Designing a minibinder against a Strongyloidea AMP-binding enzyme C-terminal domain-containing protein

The target is an AMP-binding enzyme C-terminal domain-containing protein from Strongyloidea.

Target sequence, possibly a single domain of the protein: MDEEGSIEIVANKEDLIYDNNNGLVEHWNIERLLNQNDLIKGVQVVSIGRGQPVTAVCVLRNSQTNISHVRSELVAMCKKHMFPIPDRFAFVHDFPRIHTKIQKYRIREMLREGRISVY

Starting binder sequence: ELTLKKLARLVRKAVKKNKDPDDIKKFLPKLFKEEVDIELPEVKLYPLPLSGGYAIEFPDLKVIDDDGEELDGVVVPFRLKR

Computed backbone of the complex, before any changes:
């Protein structure tokens, strides 16, 4: 009857992340989980290529919050819900956007170029 | 022209008519040819352990998103009826 809503999640192939067994990482569900945390305004889960680390790129709600504490809380959320833990975390001031649409490809470029510190 | 909404509708139709993810994968080429006159390239099927469903990757399919931008390759998650 009403299963229609569960089909509407669609990802661009450049945003896809594959695990070590050629399975698909459900990056959208990891993002949805982590976005529930009150310490962050948003998260984008990305990888710069096949076999590369999965990075959760976060925007802090309060820029003065201790990054180590935020990372620990996000890891604990993944463990509590039995979700995969991202390999690394990064913290940025804001996401690159065109209008309101977050530009994941630019986030990947910044990671590739070493312009974002990872933890 | 194939939009994300039409793609999702075609996948939903295939899910309604089939009980097995492999049958859905086999059904899609016929459905695409019949409904939108597209020769569907090979697709890939993935289980989704977190959501408890599956995803179909259309790696060579061009689709127009809701903003009018062309995507080259998309993934559509779905669930089977219990």
């Amino acid at each position: 009857m009403d299963e229609e809503g569960s089909i509407e999640i669609v990802a661009n192939k450049e945003d896809l992340i594959y695990d070590n067994n050629n399975g698909l990482v459900e990056h959208w569900n990891i993002e949805r989980l982590l976005n529930q945390n009150d310490l962050i305004k948003g998260v984008q889960v990305v990888s710069i290529g096949r076999g590369q680390p999965v990075t959760a790129v976060c925007v802090l709600r309060n820029s003065q919050t201790n990054i180590s504490h935020v990372r620990s809380e996000l890891v604990a959320m993944c463990k509590k819900h039995m979700f995969p833990i991202p390999d690394r975390f990064a913290f940025v001031h804001d996401f690159p956007r065109i209008h309101t649409k977050i530009q994941k490809y630019r986030i990947r470029e910044m990671l590739r170029e070493g312009r974002i510190s990872v933890y | 022209e194939l939009t994300l909404k039409k793609l999702a509708r075609l996948v939903r139709k295939a899910v309604k008519k089939n009980k097995d993810p492999d049958d859905i994968k086999k059904f899609l080429p016929k459905l695409f040819k019949e409904e939108v006159d597209i020769e569907l390239p090979e697709v890939k099927l993935y289980p989704l352990p977190l959501s408890g469903g599956y995803a179909i990757e259309f790696p060579d399919l061009k689709v127009i998103d809701d903003d009018g931008e062309e995507l080259d390759g998309v993934v559509v998650p779905f669930r089977l009826k219990r």

All structures and effects described here are predictions from a model, and none has been checked by experiment.

The first variant, L50→V/P59→Q, leaves predicted binding about the same. In a binder loop, L50 lies against target E26, F83 and P84. The shorter valine keeps the F83 contact and the hydrogen bond to E26, which comes from the binder's main chain. In another loop, glutamine gives up the backbone hydrogen bond from P59 to target K13. The starting design remains the incumbent, the best design so far and the one on which the next variant is built.

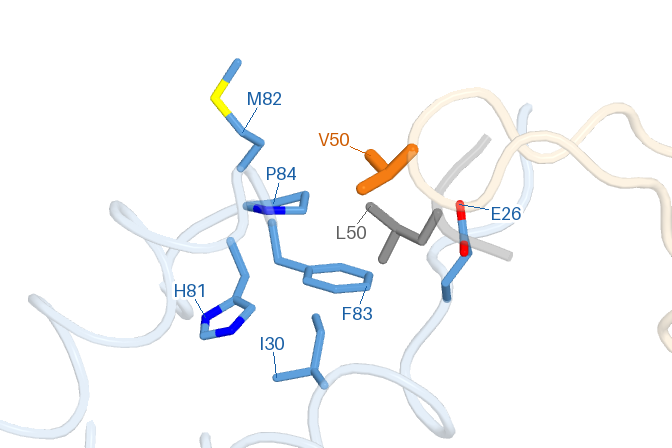
Binder L50→V near target E26, F83 and P84, with the old side chain in gray, the new one in orange and target residues in blue. The close-ups each come from a single predicted structure, whose polar contacts are dashed; a bond that most other predictions lack is treated as absent in the text.

E57→L/V75→A is predicted to improve binding greatly. On binder strand 2, E57 touches target L16 and hydrogen-bonds to Y18, whereas leucine rests against L16 and K13. On strand 5, alanine retains valine's backbone pairing with target A11 and its contact with L16. A plausible reading is that a hydrocarbon suits the surface around L16 better than a carboxylate, which is costly to shield from water, but this pair does not separate the two effects. Both mutations are carried forward.

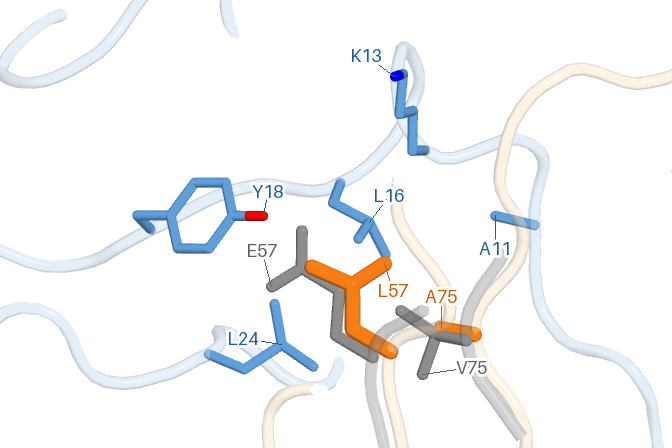
Binder E57→L/V75→A with target A11, K13, L16, Y18 and L24.

With L71→H/P77→Q, predicted binding is improved. Both old residues only graze the target. H71, on binder strand 4, now lies against target N12 and hydrogen-bonds to it. Q77, on strand 5, pairs its backbone with that of target E8, makes further hydrogen bonds to E8 and W28, and contacts V10. Proline lacks an amide hydrogen, so replacing it may let the strand pairing extend. Either mutation could contribute, and both enter the incumbent.

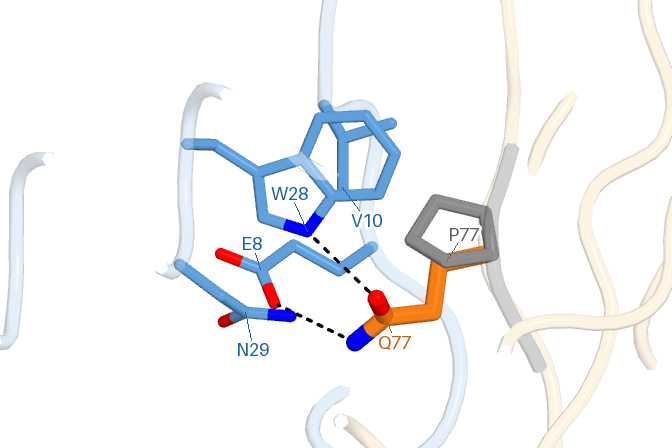
Binder P77→Q among target E8, V10, W28 and N29.

K16→E/A75→V makes no appreciable difference to predicted binding. Binder position 16, in helix 1, has no lasting contact with the target as either residue. Valine at 75 keeps the backbone bonds to target V10 and A11 and the contact with L16, and adds packing against V10 and A11. Its apparent equivalence to alanine suggests that E57→L supplied the earlier large gain. Neither mutation is kept.

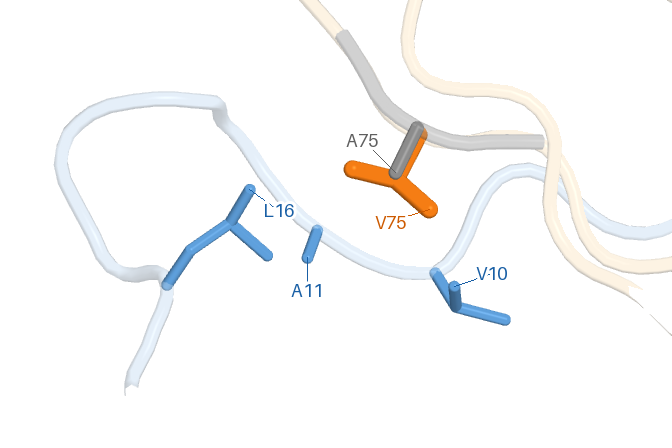
Binder A75→V beside target V10, A11 and L16.

Predicted binding is essentially unchanged by R12→H/L50→I. In binder helix 1, histidine leans on target I7 as arginine does, so this contact does not seem to need arginine's charge. Isoleucine, an isomer of leucine, reproduces the loop's contacts with target E26, F83 and P84. The incumbent stands.

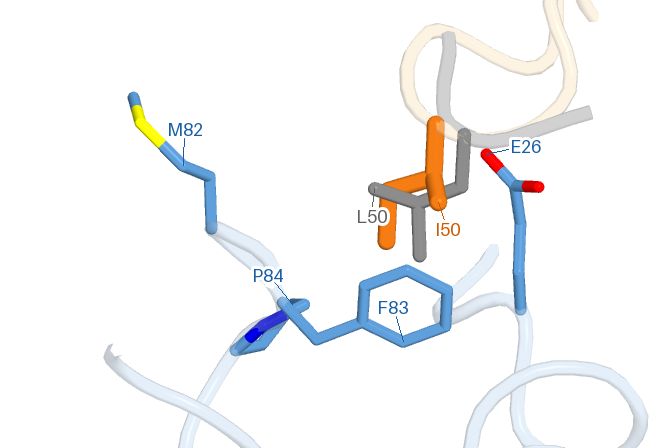
Binder L50→I with target E26, M82, F83 and P84.

R9→L/L50→R comes out level with the incumbent in predicted binding and is not adopted. Binder position 9, in helix 1, does not engage the target before or after. Arginine at 50 preserves the backbone bond to target E26 and the packing against E26, F83 and P84, presumably through its long aliphatic stem. Binder S51 and Q77 gain hydrogen bonds to target N29, with no evident net benefit.

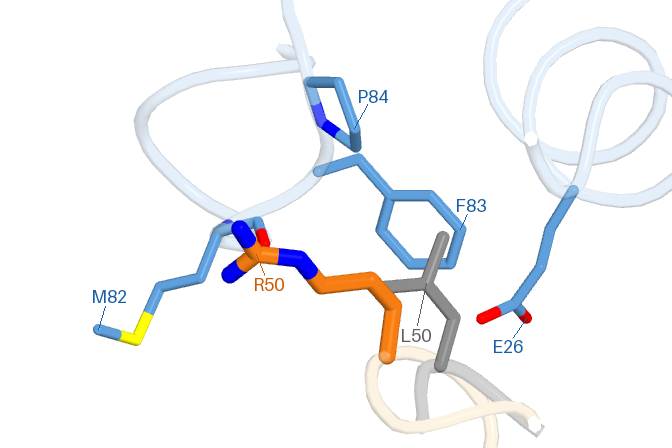
Binder L50→R next to target E26, M82, F83 and P84.

K16→Q/A75→S is predicted to impair binding. Binder position 16 again makes no persistent contact, which directs suspicion to 75. Serine holds the backbone pairing with target V10 and A11 but loses alanine's contact with L16. Its hydroxyl is probably a poor match for a nonpolar spot that accepts alanine or valine. The incumbent keeps K16 and A75.

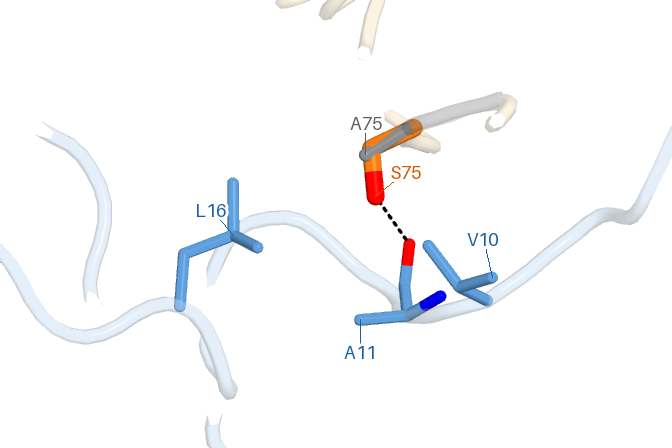
Binder A75→S near target V10, A11 and L16.

For L7→A/G73→Q, predicted binding is sharply reduced. Alanine removes a glancing contact between binder helix 1 and target I9. In the loop before strand 5, glutamine keeps glycine's backbone bond to target K13 and adds packing against it, but binder P59 loses its bond to K13 and binder D65 its salt bridge to target K101. A side chain at 73 may disturb a loop shape that glycine allows, although the helix mutation could also matter. New packing on target E8 and I9 does not compensate, and the variant is dropped.

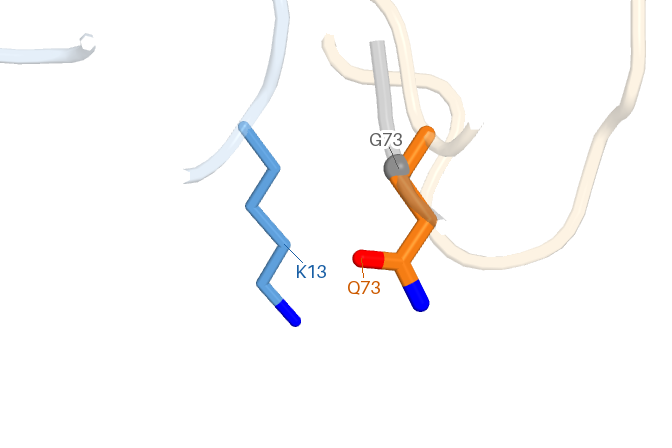
Binder G73→Q beside target K13.

L50→K/G73→E is predicted to impair binding severely. Locally the contacts look attractive: K50 packs against target M82 and F83 and hydrogen-bonds to the M82 backbone, while E73 forms a salt bridge with target K13. Yet the bond from binder P59 to K13 disappears again. Since position 50 has tolerated varied side chains, including a positive one, losing the glycine is the likelier cause, and even a complementary charge does not seem to make up for it. The incumbent is retained.

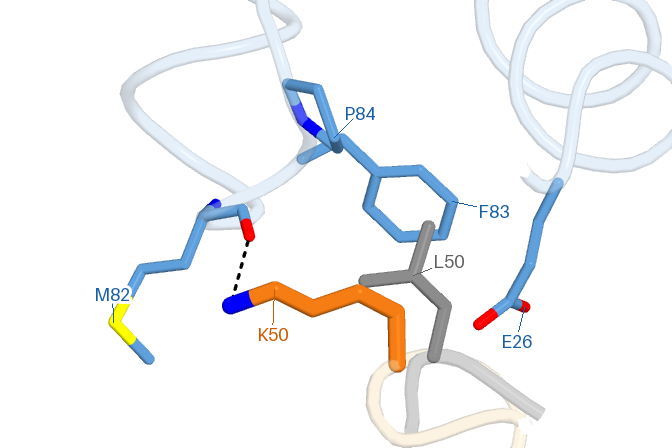
Binder L50→K with target E26, M82, F83 and P84.

R9→Y/R12→K/L57→W brings a large fall in predicted binding and is discarded. In the binder helix, Y9 makes no stable contact and K12 still rests on target I7. Tryptophan at 57 touches target K13 and L16 as leucine does, but other contacts give way: binder Y46 loses target Y18, P59 loses its bond to K13, and A75 loses L16. The bulky indole may be pushing this region apart, though the helix mutations cannot be excluded.

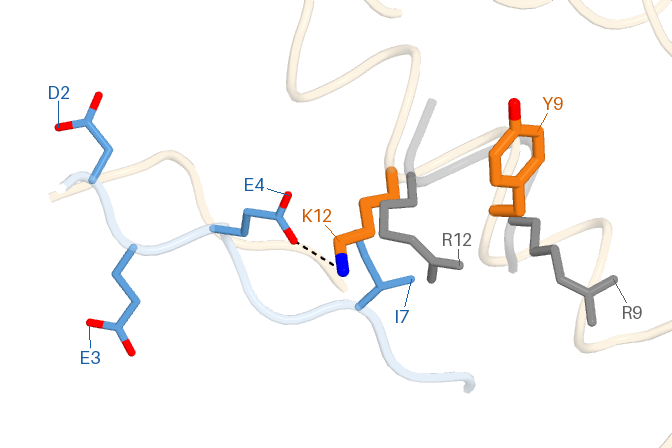
Binder R9→Y/R12→K with target D2, E3, E4 and I7.

L50→A/E69→D is predicted to improve binding and becomes the incumbent. Alanine keeps the backbone bond to target E26 and the F83 contact while shedding the packing on E26 and P84. On binder strand 4, aspartate maintains glutamate's salt bridge to target K101 with a shorter side chain. Elsewhere, binder V15 meets target I7, S51 bonds to N29, and Q77 settles against W28. The contacts at the mutated positions do not themselves explain the gain.

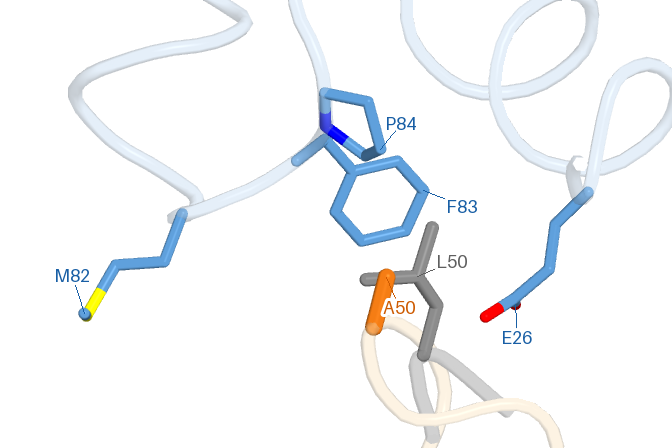
Binder L50→A near target E26, M82, F83 and P84.

After A50→L/Q77→E, predicted binding is much as before. Leucine recovers its packing on target E26 and P84, while binder S51 loses hydrogen bonds to E26 and N29. Glutamate at 77 retains the backbone pairing with target E8 and the bond to W28, but loses the bond to N29 and puts a negative charge close to that of E8. These effects may be small or may cancel. A50 and Q77 stay.

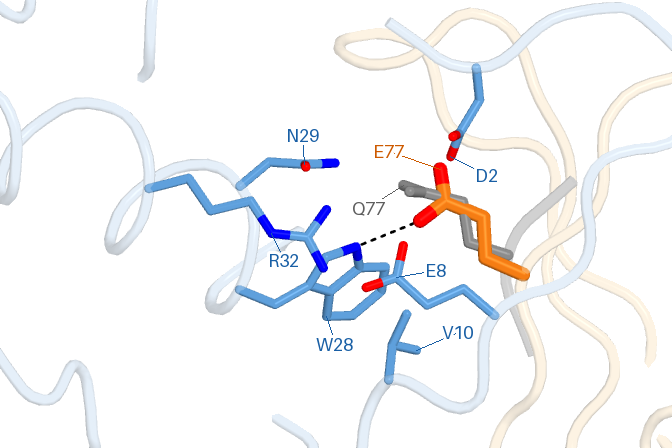
Binder Q77→E among target E8, V10, W28 and N29.

Predicted binding is improved by L4→Y/A8→L/D20→S. In binder helix 1, A8 only skims target I7 and I9, whereas leucine reaches I7, E8 and I9. Tyrosine at 4 keeps leucine's contact with target I9, and binder V74 now joins it there. Loop position 20 has no regular target partner in either form. Fuller burial of the target's isoleucines by L8 is a reasonable explanation, but it is not isolated, and all three mutations are carried forward.

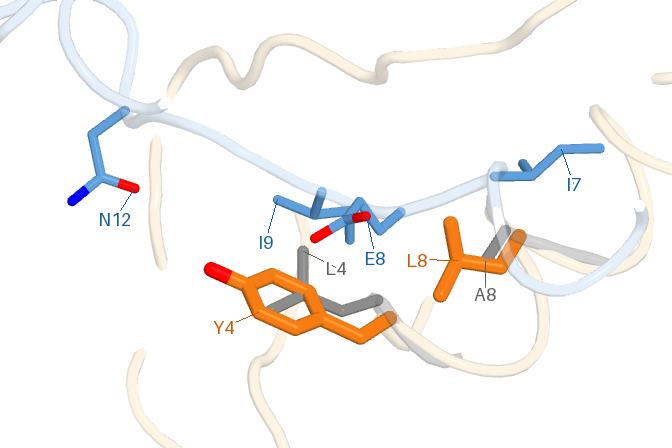
Binder L4→Y/A8→L with target I7, E8, I9 and N12.

P49→D/R79→S has little effect on predicted binding. Both positions lie in binder loops. Aspartate makes a backbone hydrogen bond to target E26, which proline hardly reaches, while the short serine gives up most of arginine's contact with target S6. Binder A55 also gains a contact with target W28, and S51 loses its bond to N29. Gains and losses may balance, and the incumbent holds.

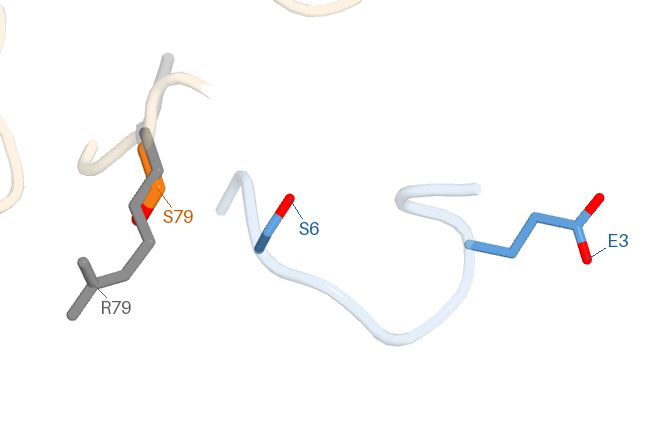
Binder R79→S near target E3 and S6.

With D65→E/F78→Y, predicted binding is effectively unchanged. On binder strand 3, glutamate forms the same salt bridge to target K101 as aspartate, suggesting that charge matters more here than length. On strand 5, either aromatic ring merely brushes target S6 and I7. Neither mutation is taken up.

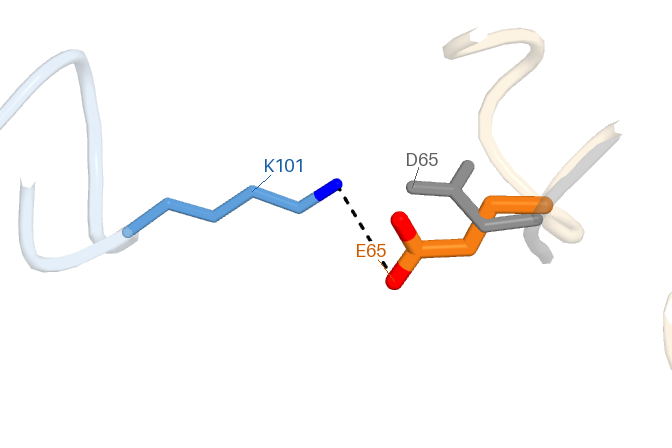
Binder D65→E beside target K101.

L48→M/D69→G/A75→G is predicted to impair binding heavily. Methionine on binder strand 1 keeps leucine's contacts with target E26 and W28. Glycine at 69 forfeits a salt bridge to target K101, and glycine at 75 loses L16 while preserving the backbone pairing. Both glycines also fall in strands, where their flexibility tends to be destabilizing. Lost contacts and a looser sheet could each contribute, and the variant is set aside.

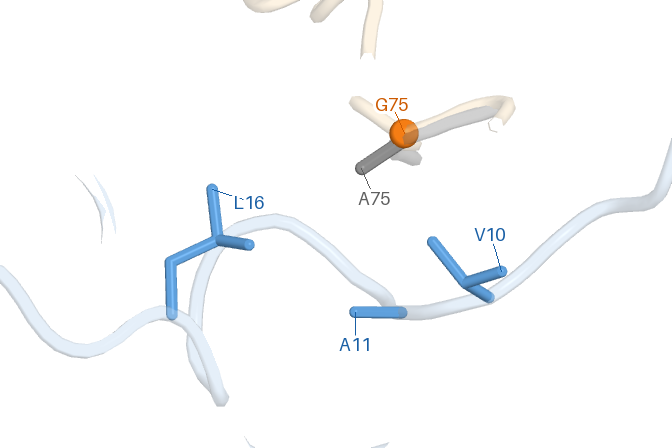
Binder A75→G with target V10, A11 and L16.

For D67→L/A75→Y/R79→A, predicted binding is greatly reduced. The binder loop mutations remove the D67 salt bridge to target K101 and most of the R79 contact with S6. Tyrosine at 75 reaches target A11, L16, L24 and W28 and hydrogen-bonds to Y18, but binder L57 no longer packs against L16, nor Q77 against W28. The ring seems to win its contacts at its neighbors' expense, although the lost charge pair may share the blame. The incumbent stays.

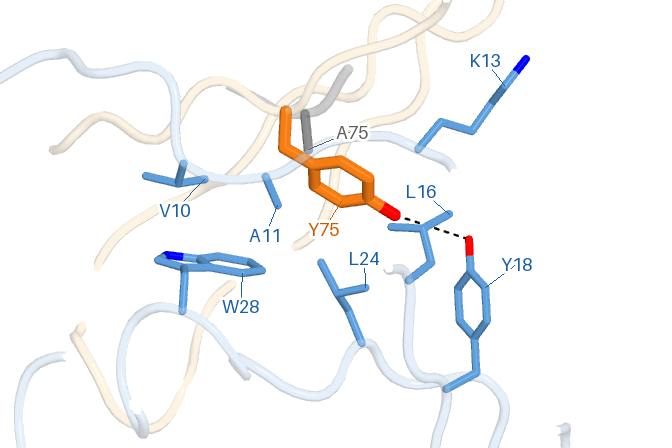
Binder A75→Y among target A11, L16, Y18, L24 and W28.

Y4→L/A75→F lowers predicted binding steeply and is rejected. Leucine at binder position 4 still contacts target I9, as it does in earlier incumbents. Phenylalanine at 75 keeps the backbone pairing and touches target L16 and L24, while binder D65 and D67 lose their salt bridges to target K101. Together with the tyrosine result, this suggests that an aromatic ring at 75 is too large and alters how the binder sits.

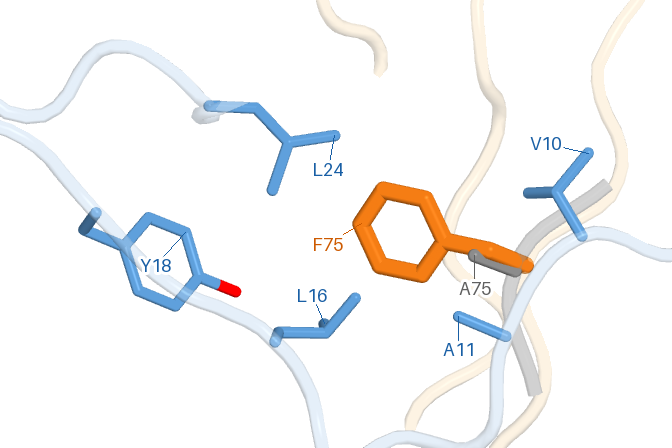
Binder A75→F near target V10, A11, L16, Y18 and L24.

The best design overall is the incumbent established by L4→Y/A8→L/D20→S. It differs from the start by L4→Y/A8→L/D20→S/L50→A/E57→L/E69→D/L71→H/V75→A/P77→Q. Its predicted binding is much improved over the starting design, and its interface is modelled with confidence.

Final binder sequence: ELTYKKLLRLVRKAVKKNKSPDDIKKFLPKLFKEEVDIELPEVKLYPLPASGGYAILFPDLKVIDDDGDEHDGVAVQFRLKR

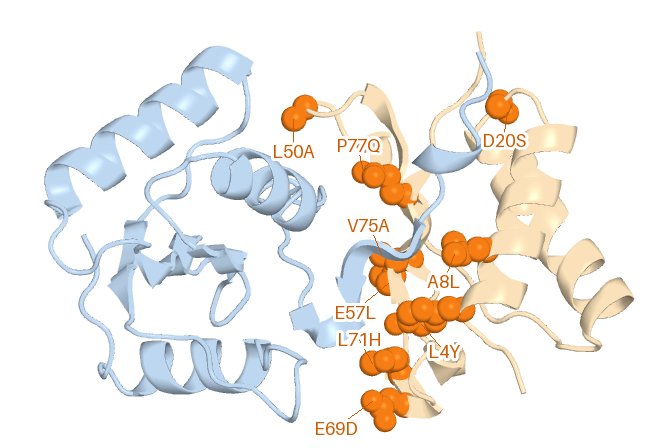
The whole final complex, with the target in pale blue, the binder in pale orange and side chains that differ from the start as orange spheres.

The predictions favor a binder that pairs its backbone with the target segment from E8 to K13, through binder Q77, A75 and G73, and covers the adjoining hydrophobic residues. Binder Y4, L7, L8, V11, V15 and V74 cover target I7 and I9, with leucine at 8 a likely asset. Binder L57 and A75 meet target L16, while Y46 and L48 lie against target Y18, L24 and W28. Polar contacts complete the favored interface: binder H71 bonds to target N12, Q77 to W28 and N29, and the loop at 50 and 51 to E26, while the acidic D65, D67 and D69 pair with target K101.

Because the mutations come in groups, preferences at single positions are inferences. The predictions favor glycine at binder position 73, a medium-sized hydrophobic side chain at 57, and a small nonpolar one, alanine or valine, at 75, whereas position 50 accepts a wide range. They argue against glutamine or glutamate at 73, tryptophan at 57, glycine, serine or an aromatic ring at 75, and removal of the acidic side chains facing target K101.